# Antibody Fv substitutions against a PTS EIIA type-2 domain

The target was the PTS EIIA type-2 domain of the multiphosphoryl transfer protein from Haemophilus influenzae.

Target sequence: LELSESNIHLNANAIDKQQAIEMAVSALVQAGNVENGYLQGMLARELQTSTFLGNGIAIPHGTLDTRLMVKKTGVQVFQFPQGIEWGEGNIAYVVIGIAARSDEHLSLLRQLTHVLSDEDTAAKLAKITDVAEFCAILMGE

Starting Fv, numbered sequentially along each chain: VH: QITLKESGPTLVKPTQTLTLTCTVSGFSSFWLEVNWIRQPPGKALEWLGVILQDWDQYYNAAFMSRLTITKDNSKNQVVLTMNNMDPVDTATYYCARPNPKNPIMAFAYWGQGTLVTVSS VL: DIQMTQSPSSLSASVGDRVTITCKASQDIDDYLAWYQQKPGKAPKLLIYDATNAATGVPDRFSGSGYGTDFTFTISSLQPEDIATYFCQQDYKVPFTFGQGTKLEIK

Predicted structure:
């Protein structure tokens, strides 16, 4: 997993889940992770099953068909301090847009869940204002 | 403590569909990664596939056309469906997963295994 | 697919002996190698992960070494309860693959 401070967007605002997903895809396109058509894949994937992971975390990503649009594995992280409705009463405070090549997807999820499964760590990420500290925590440092 | 338990044992006739359920206890349902692995009598273990934390799946290419893995996080259950069973598919089937606190570990948690027999 | 080859396929040793089992990967897998113990009628039990790290609760007599393609599993002083089959497994990439096993018996 390559993660830098440029991939982390603290104190973000979105009016709903769709806008949060649009922001995540726009950042993935701008960073060179995905082709422009990836948005449709991420929206379609979210309709199949919610990507709310727990602990205030959502991990939107594309369908299997849209993995061909992934140029470079990476994530774009958005912190929404006011919370975003993610369906079924779930509120996401950290939204991680994921673009993963098929051979890197499993290890990426294992790495992210190692950090994010800790409830105290996830709660801290929702409130941090220092992007360097956020990045270090998410990288497991 | 995390525990896993497979349904069964099961007797299946050739061409029928196998359905196995892995019930996971002692862990948050939101973080489930569950692998299915089988062991034919006297042979090496064979990895069949995985369902990931985000519901995406990967399958061993040798079985991919016959396998489906699904999960229901509200029930802490993962289901293996394998179509068109053949006597060569007779094996003990396990569900297994890595330690969520150390995800680079190999399979730290295994179910007890369930015997699946495929015969006329 | 990455092939995992174990040697020997069976081994007979006395209590107190040092036992060594080897595992060879068909390609470089760095240190993504695990060792399991399996007793008759039981599920595999993880002993060693990442080639050298003991899993929680594993006695000190079990150890692993190696990197790349050649790996070794050692029991420093064999105990009666160590009768089992031992398997290596690569955790480098899917499909995950296992060695054929080494059946360990006490003389």
């Amino acid at each position: 997993l390559e993660l830098s401070e440029s991939n982390i967007h603290l104190n973000a605002n979105a009016i709903d889940k769709q806008q949060a997903i649009e922001m995540a895809v726009s950042a993935l396109v701008q960073a060179g992770n995905v082709e422009n058509g990836y948005l449709q894949g991420m929206l379609a994937r979210e309709l199949q099953t919610s990507t709310f992971l727990g602990n205030g975390i959502a991990i939107p990503h594309g369908t299997l068909d849209t993995r061909l649009m992934v140029k470079k594995t990476g994530v774009q992280v958005f912190q929404f301090p006011q919370g975003i409705e993610w369906g079924e009463g779930n509120i996401a405070y950290v939204v991680i847009g994921i673009a993963a090549r098929s051979d890197e997807h499993l290890s990426l999820l294992r790495q992210l869940t190692h950090v994010l499964s800790d409830e105290d760590t996830a709660a801290k990420l929702a409130k941090i204002t220092d992007v360097a500290e956020f990045c270090a925590i998410l990288m497991g440092e | 403590q995390i525990t896993l338990k497979e349904s069964g044992p099961t007797l299946v006739k050739p061409t029928q569909t196998l359905t196995l359920t892995c019930t996971v206890s002692g862990f948050s349902s939101f973080w489930l990664e569950v692998n299915w692995i089988r062991q034919p009598p006297g042979k090496a273990l064979e990895w069949l596939g995985v369902i990931l934390q985000d519901w995406d799946q990967y399958y061993n290419a040798a079985f991919m056309s016959r396998l489906t893995i699904t999960k229901d996080n509200s029930k802490n259950q993962v289901v293996l469906t394998m179509n068109n069973m053949d006597p060569v598919d007779t094996a003990t089937y396990y569900c297994a997963r890595p330690n969520p606190k150390n995800p680079i570990m190999a399979f730290a948690y295994w179910g007890q295994g369930t015997l699946v027999t495929v015969s006329s | 697919d990455i092939q995992m080859t174990q040697s020997p396929s069976s081994l007979s040793a006395s209590v107190g002996d040092r036992v060594t089992i080897t595992c060879k990967a068909s390609q470089d897998i760095d240190d993504y190698l695990a060792w399991y113990q399996q007793k008759p009628g039981k599920a595999p039990k993880l002993l060693i992960y990442d080639a050298t790290n003991a899993a929680t609760g594993v006695p000190d007599r079990f150890s692993g070494s190696g990197y790349g393609t050649d790996f070794t599993f050692t029991i420093s002083s064999l105990q009666p309860e160590d009768i089992a089959t031992y398997f290596c497994q690569q955790d480098y990439k899917v499909p995950f693959t296992f060695g054929q096993g080494t059946k360990l018996e006490i003389k």

All structures and binding outcomes here were computational predictions, not measurements.

## VH F30K and P103R

The first design combined VH F30K in CDR-H1 with P103R in CDR-H3 and roughly matched the start in silico. VH F30 had rested on target loop residues L53 and G54, which lysine only grazed. VH R103 traded proline's packing on target R110 and H114 for a hydrogen bond to the M139 backbone. The start remained the running best.

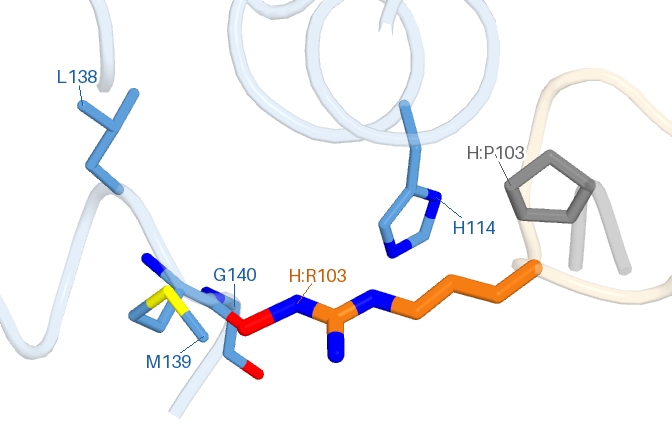
VH P103R near target H114 and M139, with the old binder overlaid on the new pose, the old side chain gray, the new orange and target residues blue. Dashes in these pictures mark polar contacts in a single prediction; only those that persist from model to model count as bonds in the text.

## VH W31F, Q53V and P103K

Together, VH W31F, Q53V and P103K outperformed the start in silico and were carried forward. VH F31 kept tryptophan's contacts with target L53, T113, L116 and S117, adding G54 and N55. In CDR-H2, VH V53 gave up a hydrogen bond to target T113 but packed against L53, L109 and T113, a largely nonpolar patch that plausibly suited valine. VH K103 retained target H114 but lost R110. No single substitution could be credited.

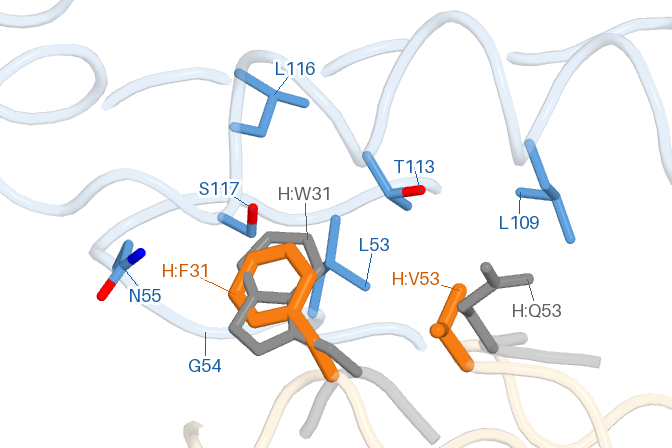
VH W31F and Q53V among target L53, G54, N55, L109, T113, L116 and S117.

## VH F30M and D54S

Pairing VH F30M with D54S underperformed the running best in silico. Methionine loosened the packing on target F52, L53 and G54. In CDR-H2, serine kept a backbone hydrogen bond to target R45 but lost aspartate's bonds to H61 and H105 and its packing on I59, H61 and L109. The pose shifted, and VH F31 also lost contacts.

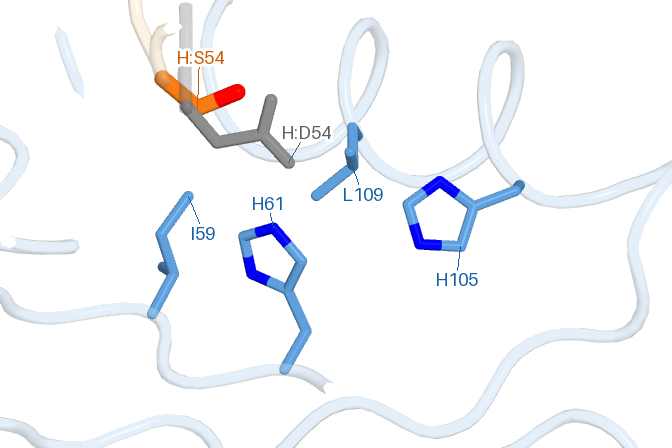
VH D54S beside target I59, H61, H105 and L109.

## VH F30K, P98I and N102K

With VH F30K, P98I and N102K, the design was about level with the running best in silico and was not kept. VH K30 exchanged loop packing for a hydrogen bond to target N55 and a salt bridge to E119, possibly an even trade. In CDR-H3, VH I98 lay against target R110 as proline had, while VH K102 made no lasting contact.

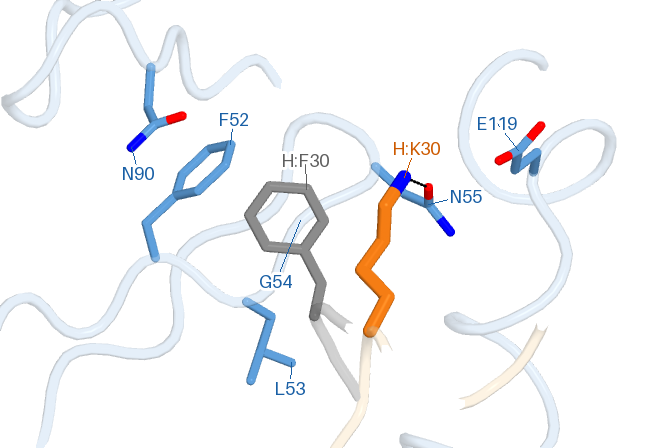
VH F30K with target F52, L53, G54, N55 and E119.

## VH D54Y

VH D54Y alone underperformed by a wide margin in silico. No reliable pose emerged, so new contacts could not be read. Tyrosine may have fitted poorly where aspartate had sat against target I59, H61 and L109 and bonded to H105.

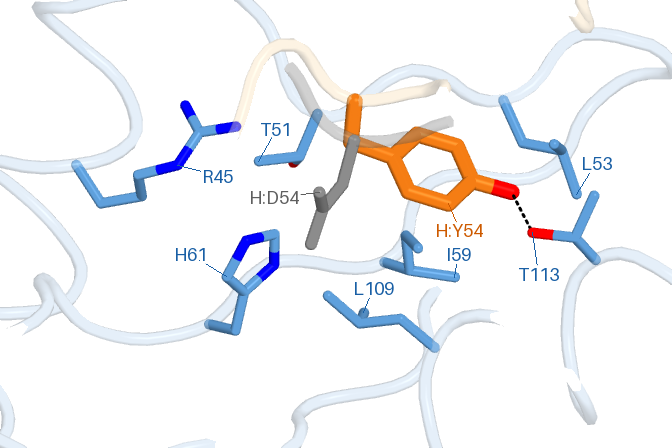
VH D54Y near target R45, I59, H61 and L109.

## VH P100H

The CDR-H3 substitution VH P100H underperformed in silico. Proline had only brushed the target helix, whereas histidine packed against R110 and T113 and made a backbone hydrogen bond to H114. However, VH P98 lost target R110 and VH M105 lost target L106, suggesting that costs elsewhere in the loop outweighed the local gain.

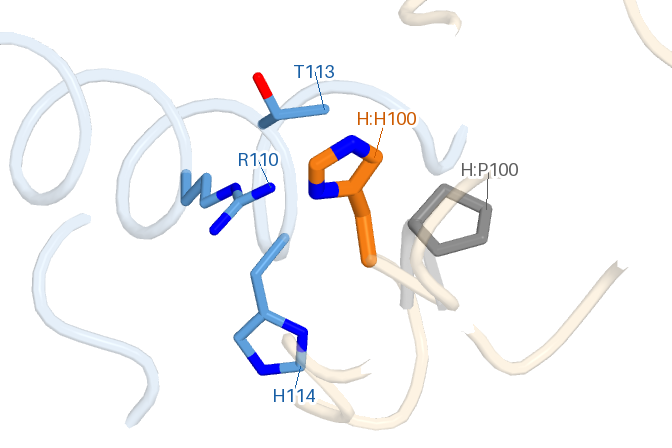
VH P100H alongside target R110, T113 and H114.

## VH Y58P

A design carrying VH Y58P in CDR-H2 underperformed the running best in silico. Tyrosine had hydrogen-bonded to target R67, H105 and the S102 backbone. Proline, which has no polar side-chain group and restricts the backbone, held no steady contact, and VL F96 also came away from target L106.

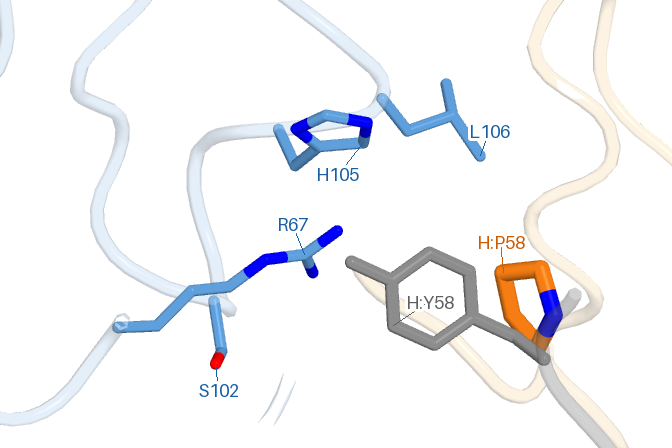
VH Y58P with target R67, S102, H105 and L106.

## VH P100H and M105D

Combining VH P100H with M105D outperformed in silico, giving a new running best. VH M105 had packed against target L106 and R110; aspartate stayed against R110, formed a salt bridge with it and hydrogen-bonded to H114. VH H100 rested on target T113. Elsewhere, VH E33 lost its bridge to target R110, and VH F31 gained a backbone-to-backbone bond with target L53.

Because P100H alone had underperformed, M105D probably drove the gain, independently or in concert with the histidine. A carboxylate is a natural partner for this basic stretch of helix.

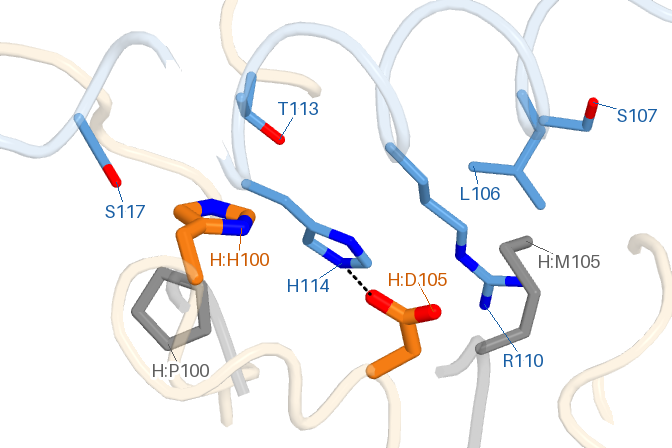
VH M105D and P100H facing target L106, R110, T113 and H114.

## VH F30K, Y58D and N99D

VH F30K, Y58D and N99D together slightly underperformed in silico. VH K30 again swapped loop packing for target N55 and E119, while VH position 99 made no steady contact before or after. VH D58 lost tyrosine's hydrogen bonds to target R67 and H105, a plausible cause that this design did not isolate.

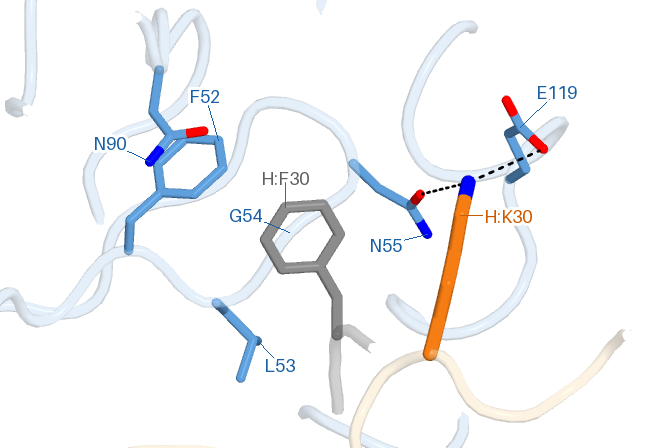
VH F30K near target F52, L53, G54, N55 and E119.

## VH F30G

VH F30G left performance essentially unchanged in silico and was not adopted. Packing on target F52, L53 and G54 dwindled to a light touch on L53, while VH S28 gained a hydrogen bond to target E119. The ring therefore appeared dispensable despite its contacts.

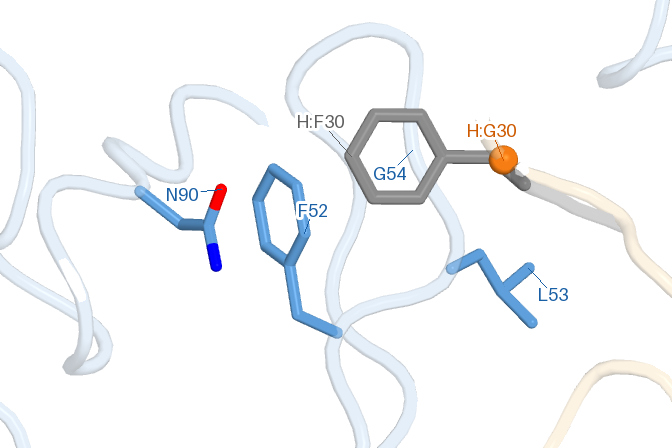
VH F30G beside target F52, L53, G54 and N90.

## VH D54Q and D105L

The design with VH D54Q and D105L greatly underperformed in silico and yielded no dependable pose. It removed both the carboxylate that had bonded to target H105 and the one paired with R110 and H114. Either loss could have mattered.

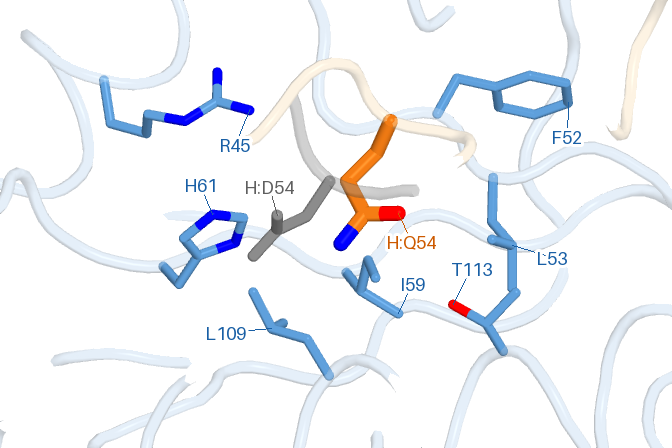
VH D54Q among target R45, I59, H61 and L109.

## VH D54T

On its own, VH D54T underperformed in silico. Threonine kept the backbone bond to target R45 and packed against I59 and L109, but lost the H61 contact and the hydrogen bond to H105. VH F30 also left the target loop. A small hydroxyl side chain apparently could not stand in for aspartate beside these histidines.

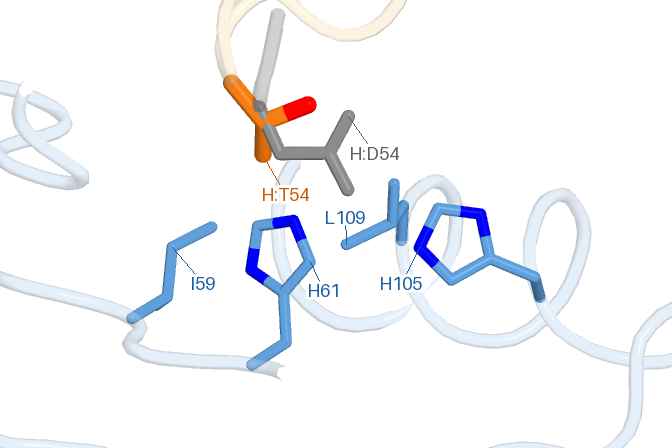
VH D54T with target I59, H61, H105 and L109.

## VH V53W and H100T

Introducing VH V53W with H100T produced a design that heavily underperformed in silico. Tryptophan kept target L53 and L109, reached I59 and hydrogen-bonded to T113; threonine kept target T113 and added a backbone bond to S117. Yet VH F31 lost its backbone bond with target L53 and its packing on G54 and N55. The bulky indole may have displaced it, though the substitutions were not separated.

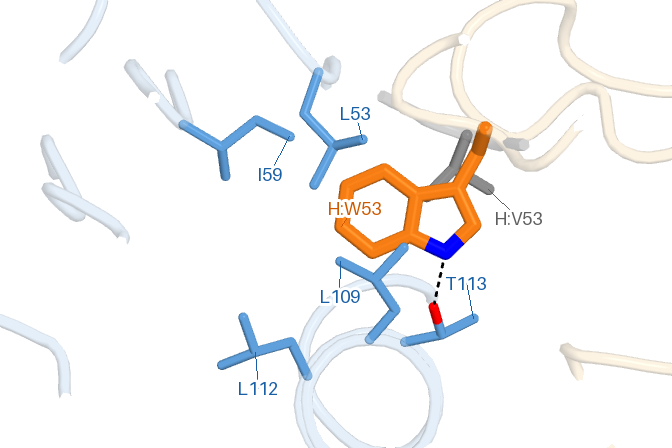
VH V53W against target L53, I59, L109, L112 and T113.

## VH L52K and VL V94F

VH L52K in CDR-H2 plus VL V94F in CDR-L3 underperformed severely in silico, with no trustworthy pose. VH L52 had covered target L106 and L109, while VL V94 had only skimmed L106. Burying a charge against leucines would be costly, but crowding by phenylalanine could not be excluded.

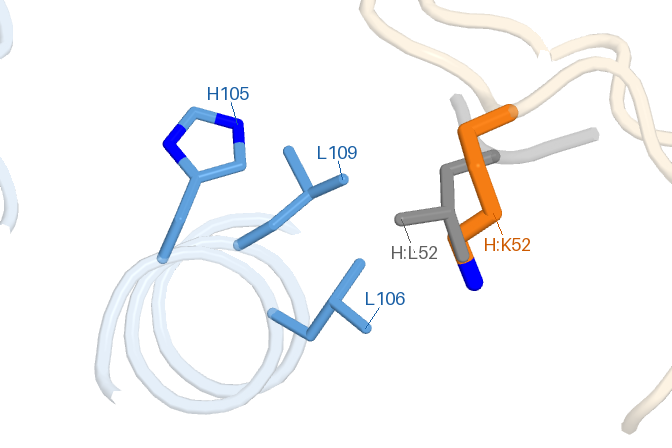
VH L52K near target H105, L106 and L109.

## VH W55L and K103L with VL D91Q

The combination of VH W55L, VH K103L and VL D91Q underperformed in silico. Local contacts did not explain this: both leucines kept their predecessors' contacts, and VL Q91 added a hydrogen bond to target R110. Losses appeared elsewhere, including the bonds from VH F31 to target L53 and from VH D56 to target H105.

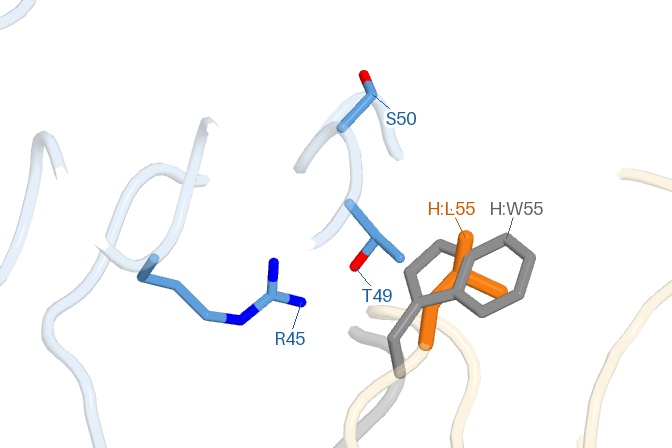
VH W55L beside target R45, T49 and S50.

## VH D54L

VH D54L underperformed the running best by a large margin in silico. Leucine packed against target T51, L53, I59 and H61 but could not hydrogen-bond to H105, and VH F30 lost its loop contacts. Nonpolar packing seemed a poor replacement for that polar link.

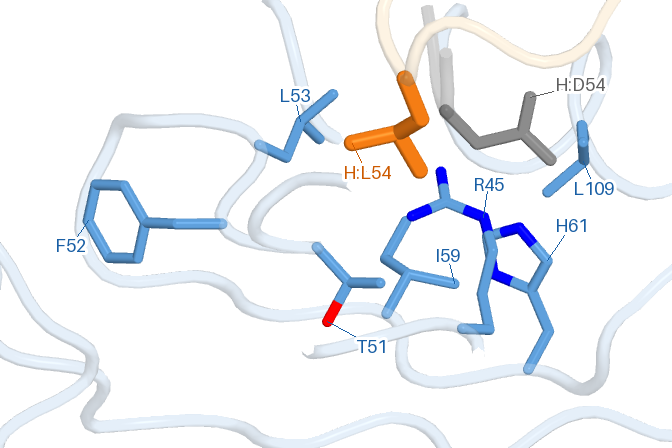
VH D54L among target R45, T51, L53, I59 and H61.

## VH W55S

With VH W55S in CDR-H2, the design outperformed in silico and became the running best. Tryptophan had only grazed target R45, T49 and S50, and serine still grazed R45 and T49. No new contact explained the gain; a small polar residue may simply have been easier to accommodate than a large, little-used ring.

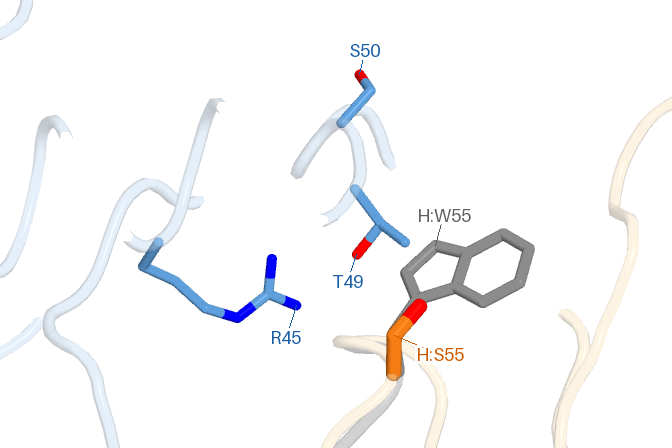
VH W55S next to target R45, T49 and S50.

## VH D54H

VH D54H slightly outperformed the running best in silico and was carried forward. Histidine preserved the backbone bond to target R45, the hydrogen bond to H105 and the packing on I59, H61 and L109. It also packed against target H105, which VH D56 and Y58 relinquished. This suggested that the position depended on fit and hydrogen bonding more than on negative charge.

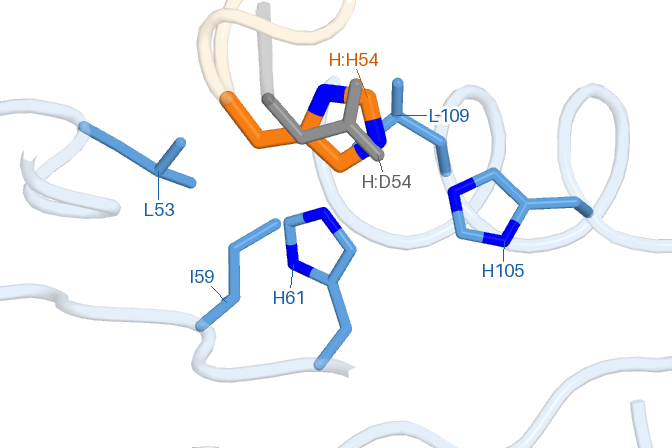
VH D54H with target L53, I59, H61, H105 and L109.

## VH S55Y

The VH S55Y design strongly underperformed in silico. Tyrosine settled against target T49, which serine had only brushed, but VH H54 lost its packing on target H105 and VH S29 its bond to target N55. As with tryptophan, a large ring here seemed to offer little, and it may have disturbed its neighbor.

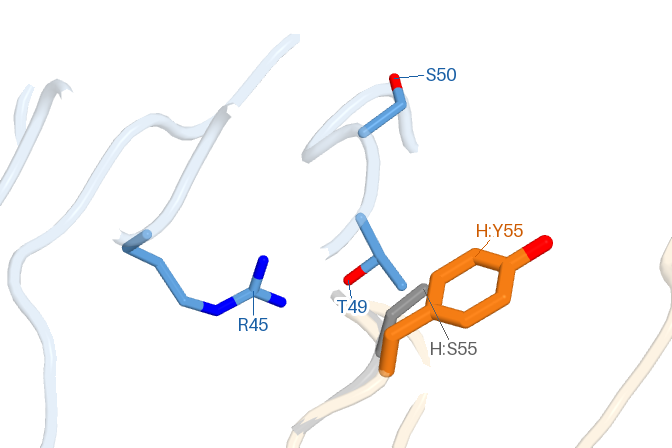
VH S55Y alongside target R45, T49 and S50.

## The resulting design and the target's preferences

The best design overall carried VH W31F, Q53V, D54H, W55S, P100H, P103K and M105D, with VL unchanged. It far outperformed the start in silico, and its interface was predicted with confidence.

Final sequence: VH: QITLKESGPTLVKPTQTLTLTCTVSGFSSFFLEVNWIRQPPGKALEWLGVILVHSDQYYNAAFMSRLTITKDNSKNQVVLTMNNMDPVDTATYYCARPNHKNKIDAFAYWGQGTLVTVSS VL: DIQMTQSPSSLSASVGDRVTITCKASQDIDDYLAWYQQKPGKAPKLLIYDATNAATGVPDRFSGSGYGTDFTFTISSLQPEDIATYFCQQDYKVPFTFGQGTKLEIK

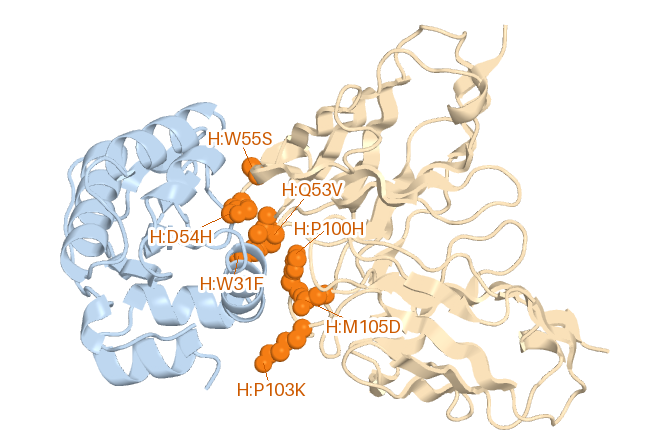
The whole final complex, with the target pale blue, the binder pale orange and side chains differing from the start as orange spheres.

The predictions favored moderately sized nonpolar side chains over target L53 and the helical face of L106, L109, T113 and L116, supplied by VH F31, L52 and V53 and by VL F96. They favored histidine or aspartate at VH 54 to hydrogen-bond with target H105, a small residue such as serine at VH 55, and tyrosine at VH 58 to reach target R67. Acidic side chains met the target's arginines, with VH D56 bridging R45 and R67 and VH D105 bridging R110. VH H100 was favored only alongside D105, while VH 30 tolerated change.

The predictions argued against serine, threonine, leucine or tyrosine at VH 54, large aromatics at VH 55 and proline at VH 58. On the weaker evidence of combined substitutions, they also disfavored lysine at VH 52, tryptophan at VH 53, glutamine at VH 54 and loss of the acid at VH 105.